Q: The target is an SH3 domain-containing protein from Actinomycetes.

Target sequence: MRALAAKLTLATVSVALLGGPAHAQVGRDAAGVPGRFVADTEIVAAPGGAVVGMGRNGQRVTINCQAADRNWWHLNAPEAAGWVWQPGQVLREYGTPEPRIC

Starting binder: MLKDLIERKLRRELERLGMKPDKEVVREIRRQALKFVAAQGSPDGLSRRGKRRFYRRMERLITKIIEVMIESYQAYKARQQQ

Structure prediction before any mutation:
């Protein structure tokens, strides 16, 4: 089952607009956040979209940003750049900031 | 329930590794572990055997998260000494 509904919940879950007081926006110099796959992971062209590559457990990645739902992370991996479903599959390195919202 | 599992496993793993990282490190590991296990669904409604399999799977996931995050923390500490 493709998670099409989950990817597009971004629009439905507009709470990601986060009109809240603290925008965790990072400056351009710190755009990428180092991380690592903790499971073999499909990398897709868009949340819920076509697979464009695979991440392998243990591979290091650079996390560019995350979707408003905070579950889809856009990253550069050795084999491809694209989106991954974050829970259970990728972690950022300790001491690094949370990825900015795209 | 899952929170208790995370706490027990985290304590056990830190004891096994002989580590006593500060509270901020422990809190971050706990937070990530909780996020990951929450995404795995609920054991409610599973049979006794199904629940046992679910919690065993959660234990493995939590252990992996702890290992990765401890390694990441140690690398972070090493960078701060430079």
């Amino acid at each position: 089952m493709r998670a099409l509904a989950a990817k597009l919940t971004l629009a439905t879950v507009s709470v990601a607009l986060l009109g809240g007081p603290a925008h965790a926006q990072v400056g351009r110099d710190a755009a990428g956040v180092p991380g690592r796959f903790v499971a073999d992971t499909e990398i897709v062209a868009a949340p819920g979209g076509a697979v464009v590559g695979m991440g392998r457990n243990g591979q290091r990645v650079t996390i560019n940003c995350q979707a408003a739902d905070r579950n889809w992370w856009h990253l550069n991996a050795p084999e491809a750049a694209g989106w991954v479903w974050q829970p259970g599959q990728v972690l950022r390195e300790y001491g690094t900031p949370e990825p900015r919202i795209c | 329930m899952l929170k208790d599992l995370i706490e027990r496993k985290l304590r056990r793993e830190l004891e096994r590794l002989g580590m006593k990282p500060d509270k901020e490190v422990v809190r971050e590991i706990r937070r990530q572990a909780l996020k990951f296990v929450a995404a795995q669904g609920s054991p409610d409604g599973l049979s006794r055997r199904g629940k046992r399999r679910f919690y065993r799977r959660m234990e493995r996931l939590i252990t992996k998260i702890i290992e990765v995050m401890i390694e990441s923390y140690q690398a972070y500490k090493a960078r701060q000494q430079q």

A: Nothing here is measured in a lab: structures and outcomes alike are computed predictions.

Q: Would the binder's methionine 69 to arginine mutant bind more weakly than the starting design, or more strongly?

A: Far more weakly, by the prediction. Met69, on helix 3, only grazes the target's Leu91, yet with arginine the binder has no reliable placement. A charge may be unwelcome beside that nonpolar side chain.

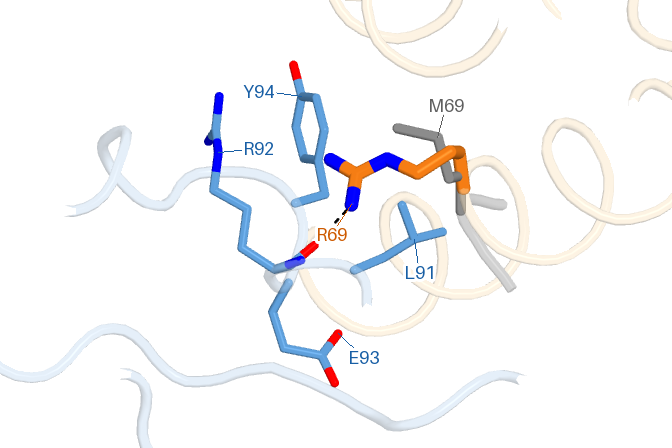
Methionine 69 to arginine, with the old side chain gray, the new one orange, and target Leu91, Arg92, Glu93 and Tyr94 blue. Throughout, dashed lines are the polar contacts of just the one model drawn; the text goes by what most predictions agree on, which may be fewer bonds.

Q: Were the binder to carry isoleucine 65 to lysine and arginine 79 to serine, how would it fare?

A: Likely far worse. Ile65 and Arg79 lightly brush the target's Leu91 and Tyr94, respectively, and the mutant's position is uncertain. Charge near Leu91 could again be the trouble, but the two mutations cannot be separated.

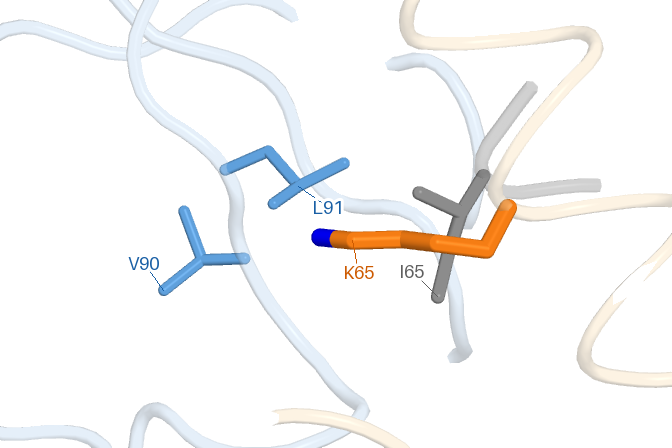
Isoleucine 65 to lysine, laid onto the earlier pose, with target Val90 and Leu91.

Q: Is glutamate 28 to aspartate better, worse or a tie?

A: Far worse, as computed. Glu28, on helix 2, forms a salt bridge with the target's Arg92. Aspartate keeps the charge but is shorter and less suited to a helix. Either might matter, though there is no dependable pose to judge from.

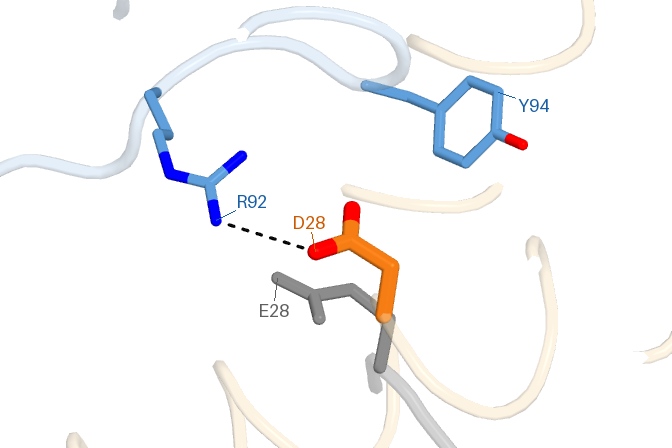
Glutamate 28 to aspartate, with target Arg92 and Tyr94.

Q: With glutamate 71 to methionine and tyrosine 76 to phenylalanine, would binding suffer?

A: Yes, it is predicted to. Glu71 pairs with the target's Arg36, and Tyr76 rests against its Tyr94 and Gly95. The mutant gives up a charge and a hydroxyl together, and its new contacts are too uncertain to say which matters.

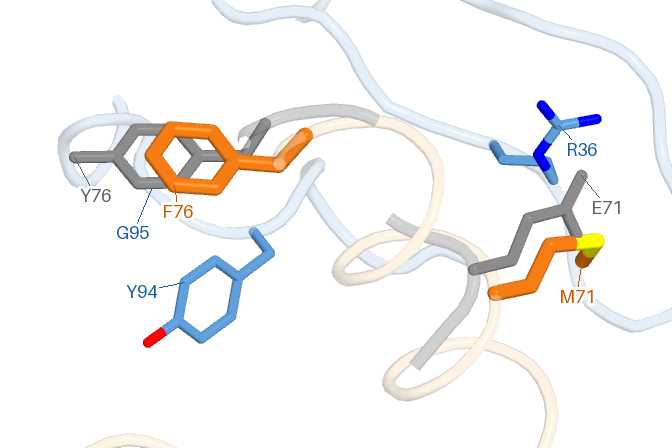
Tyrosine 76 to phenylalanine and glutamate 71 to methionine, with target Arg36, Tyr94 and Gly95.

Q: Would lysine 64 to histidine with tyrosine 76 to isoleucine weaken binding or strengthen it?

A: The prediction is much weaker binding, with no clear docking position. Lys64 lies against the target's Val38 and hydrogen-bonds to its Asn57. Losing the flat ring at 76 may spoil the fit at target Tyr94 and Gly95, but histidine could share the blame.

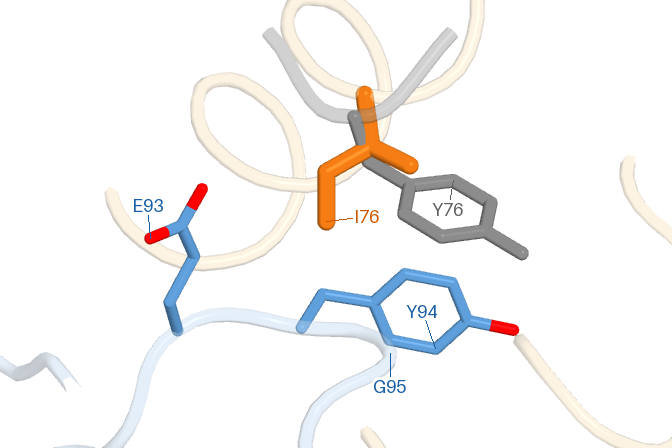
Tyrosine 76 to isoleucine, with target Glu93, Tyr94 and Gly95.

Q: How would the binder fare with isoleucine 65 to tryptophan?

A: Likely worse. Isoleucine just reaches the target's Leu91, and the tryptophan mutant cannot be placed with confidence. The large ring may be hard to accommodate, nonpolar though it is.

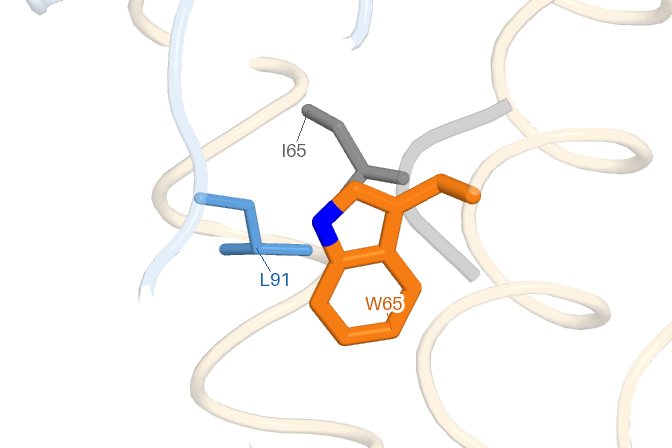
Isoleucine 65 to tryptophan, with target Leu91.

Q: Better, worse or a tie for valine 25 to alanine with lysine 64 to serine?

A: Far better in the prediction, so both are carried forward as the running best. The smaller side chains keep the old contacts: Ala25 with the target's Tyr94, and Ser64 with its Val38 and, by a hydrogen bond, Asn57.

Elsewhere, the binder's Phe36 gains packing against target Val38 and Val90, and its Ile65 against Val38. Binder Glu28 loses its salt bridge, and Lys35 its hydrogen bonds to target Gln86 and the Arg70 backbone. Less bulk may allow a closer nonpolar fit that outweighs those losses, though neither mutation can be credited alone.

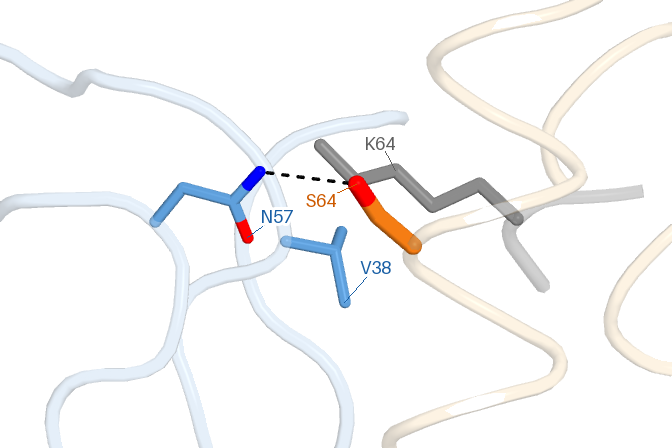
Lysine 64 to serine, with target Val38 and Asn57.

Q: If glutamine 40 to methionine and glutamate 71 to leucine are added, does binding suffer?

A: Yes, heavily, as modelled. Leu71 merely skims the target's Arg36, where glutamate makes a salt bridge. Met40 loses glutamine's faint contact with target Pro87 and Gly88. The missing charge pair seems the likelier cause, but it is not isolated.

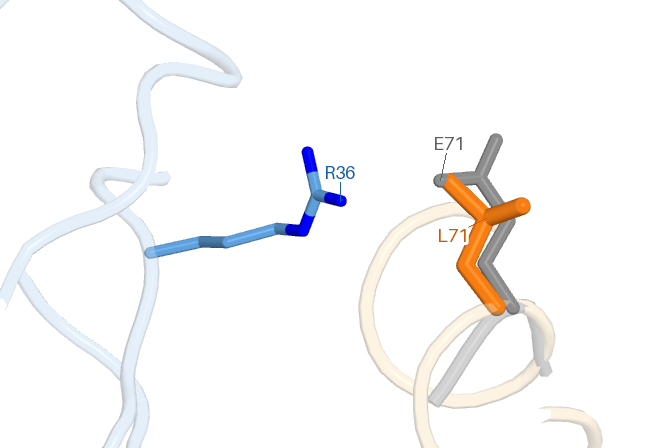
Glutamate 71 to leucine, with target Arg36.

Q: Would methionine 1 to aspartate bind more weakly than the running best, or more strongly?

A: Probably neither; predicted binding is roughly equal. Neither residue at this loop position makes lasting contact with the target. Binder Glu71 gains a salt bridge to target Arg60 without evident benefit, and the mutation is not kept.

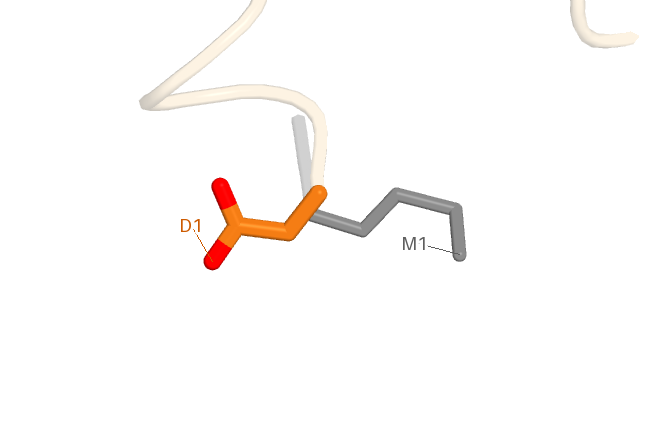
Methionine 1 to aspartate, with no target residue close enough to draw.

Q: Were the binder to carry serine 72 to histidine, how would it compare?

A: Likely far worse. Ser72 nestles against the target's Glu93 and Tyr94 and hydrogen-bonds to the Tyr94 backbone. His72 instead meets target Val38 and Leu91 as the binder shifts, and binder Met69 and Tyr76 lose their packing on Tyr94 and Gly95, respectively. The ring seems too large for serine's niche.

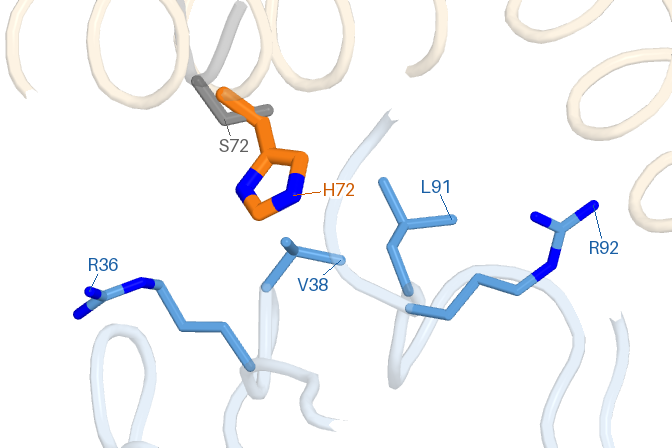
Serine 72 to histidine, with the old binder laid onto the new pose beside target Arg36, Val38, Leu91 and Arg92.

Q: Which describes phenylalanine 36 to threonine with isoleucine 65 to valine: better, worse or a tie?

A: A predicted tie, and neither is kept. Binder Phe36 covers the target's Val38, Gly88, Val90 and Leu91, while threonine retains only Gly88. Val65 keeps target Val38 and adds Leu91, which binder Val68 lets go. The contacts do not explain why losing so much packing costs so little.

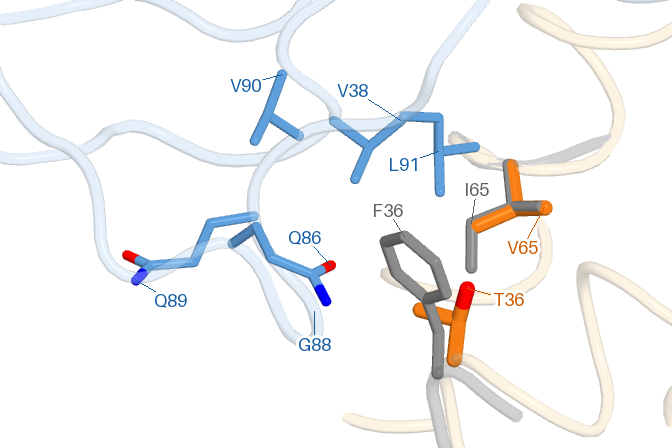
Phenylalanine 36 to threonine and isoleucine 65 to valine, with target residues including Val38, Gly88, Val90 and Leu91.

Q: Would binding suffer from glutamate 24 to isoleucine and glutamate 28 to leucine?

A: Yes, it is expected to. Ile24 loses a marginal contact with the target's Tyr94, while Leu28 leans on that ring just as Glu28 does. Binder Phe36 gains target Gln86, and binder Arg31 is no longer near the like-charged target Arg92. Those changes look harmless, so the contacts leave the decline unexplained.

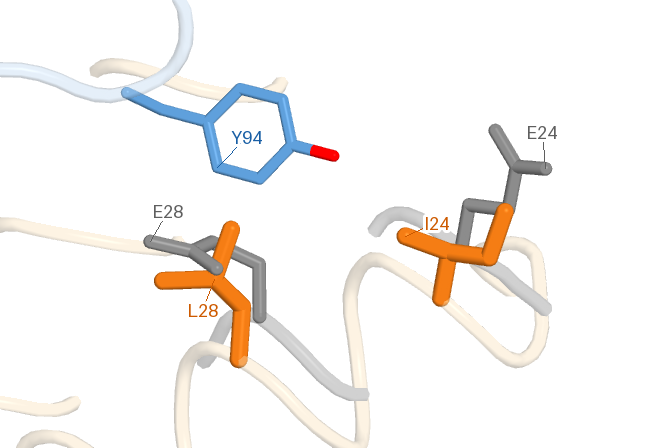
Glutamate 28 to leucine and glutamate 24 to isoleucine, with target Tyr94.

Q: Would glutamine 40 to leucine with glutamate 71 to glutamine make binding weaker or stronger?

A: Much weaker, the prediction says. Leu40 loses the light touch on target Pro87 and Gly88. Gln71 hydrogen-bonds to the target's Arg36, but a neutral amide cannot form a salt bridge. Every mutant so far that removes this charge does worse, suggesting it matters, although each carries a second mutation.

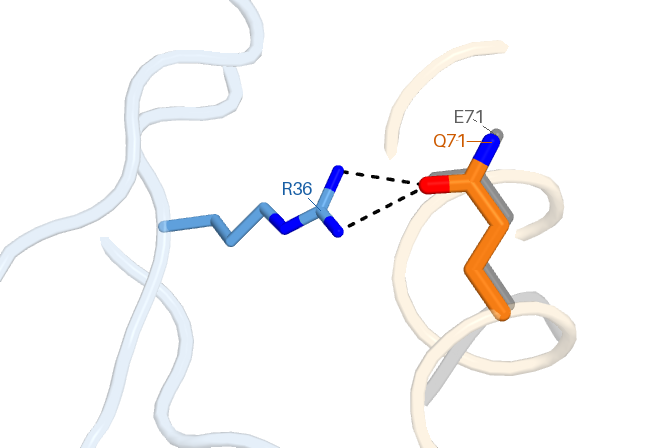
Glutamate 71 to glutamine, with target Arg36.

Q: How would methionine 69 to glutamate fare against the running best?

A: Likely far worse. Met69 now lies against the target's Leu91 and Tyr94, and glutamate keeps only Leu91. A new contact between binder Phe36 and target Gln86 does not compensate. Since arginine also does badly, this position appears to need a nonpolar side chain.

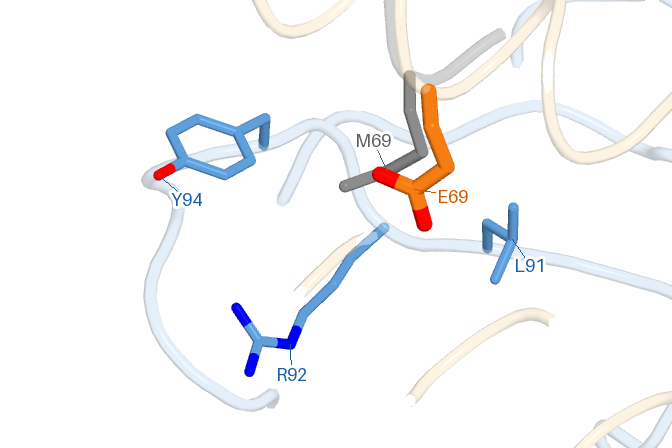
Methionine 69 to glutamate, with target Leu91, Arg92 and Tyr94.

Q: Is alanine 39 to leucine better, worse or a tie?

A: Better, as computed, and it joins the running best. Both side chains sit against the target's Pro87, but leucine plausibly covers more of that nonpolar ring. Binder Ile65 loses its packing on target Val38, binder Arg31 leaves the vicinity of target Arg92, and binder Glu71 gains a salt bridge to target Arg60. The latter two changes also appear in mutants that do not improve, so neither seems sufficient alone.

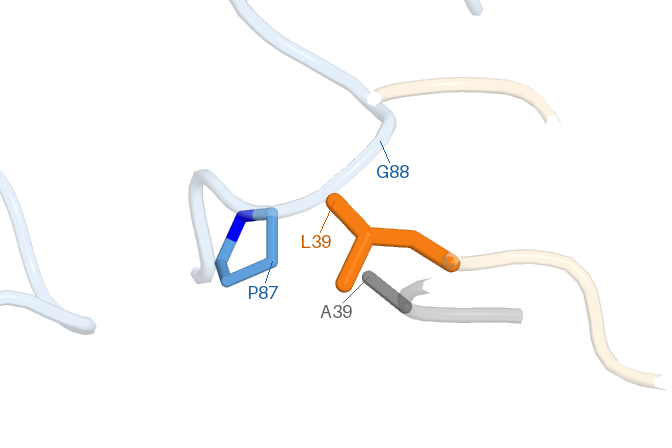
Alanine 39 to leucine, with target Pro87 and Gly88.

Q: If alanine 25 to leucine and phenylalanine 36 to leucine are made, does binding suffer?

A: Yes, predicted binding falls sharply. Leu25 still meets the target's Tyr94. Leu36 keeps target Gly88 and Leu91 but loses Val38, Gln89 and Val90, while binder Val68 moves from Leu91 to Val38. Because the earlier Thr36 mutant ties without the ring, added bulk at 25 may be at least partly responsible.

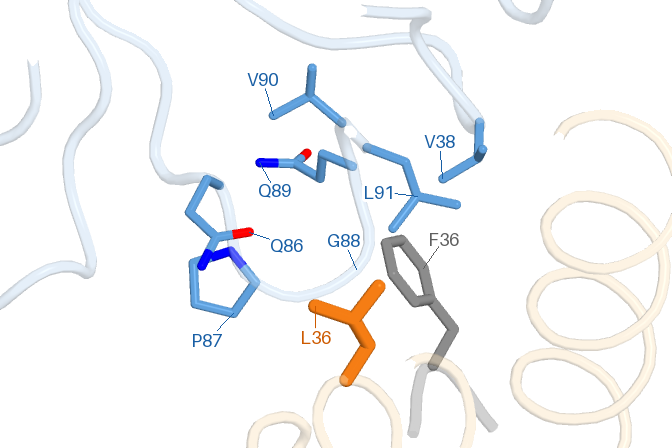
Phenylalanine 36 to leucine, with target Val38 and Gln86 through Leu91.

Q: Would leucine 61 to asparagine with serine 72 to tyrosine bind more weakly or more strongly?

A: Far more weakly, as modelled. Leu61 sits against the target's Val38, whereas asparagine only brushes that area. Tyr72 contacts target Leu91 through Tyr94, and its hydrogen bond goes to the backbone of target Arg36 instead of Tyr94. Binder Phe36 loses target Val38, Val90 and Leu91. As with histidine, bulk at 72 may disturb the wider fit, though Asn61 could contribute.

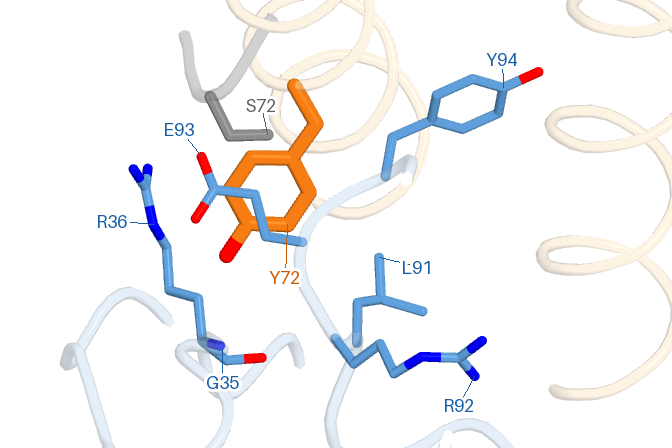
Serine 72 to tyrosine, with target Gly35, Arg36 and Leu91 through Tyr94.

Q: Which design is best overall?

A: The one carrying valine 25 to alanine, alanine 39 to leucine and lysine 64 to serine. It is predicted to bind far better than the start, with a confidently modelled interface.

Final sequence: MLKDLIERKLRRELERLGMKPDKEAVREIRRQALKFVALQGSPDGLSRRGKRRFYRRMERLITSIIEVMIESYQAYKARQQQ

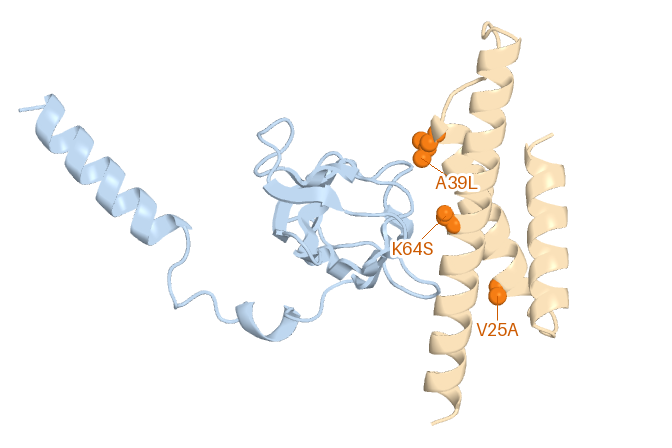
The final complex, with the target pale blue, the binder pale orange and the side chains that differ from the start as orange spheres.

Q: What does this target want from a binder?

A: The predictions favor a close, largely nonpolar fit from helices 2 and 3. Binder Leu39 covers target Pro87, Leu61 and Ser64 meet target Val38, and Gln32, Ile65, Val68 and Met69 gather around target Leu91. Binder Phe36 spans target Val38 and Gly88 through Leu91, although threonine is tolerated there alongside Val65. The target's Tyr94 is surrounded by binder Ala25, Glu28, Met69, Ser72, Tyr73 and Tyr76.

On the binder, they favor small residues at 25 and 64 as a pair, leucine over alanine at 39, and a nonpolar side chain at 69. Position 72 suits a small serine that can hydrogen-bond to the target's backbone. Glutamate is best retained at 28, and probably at 71, opposite target Arg36 and Arg60.

They disfavor either charge at 69, large rings at 65 or 72 and, on the evidence of paired mutations only, a neutral residue at 71 or the replacement of Tyr76.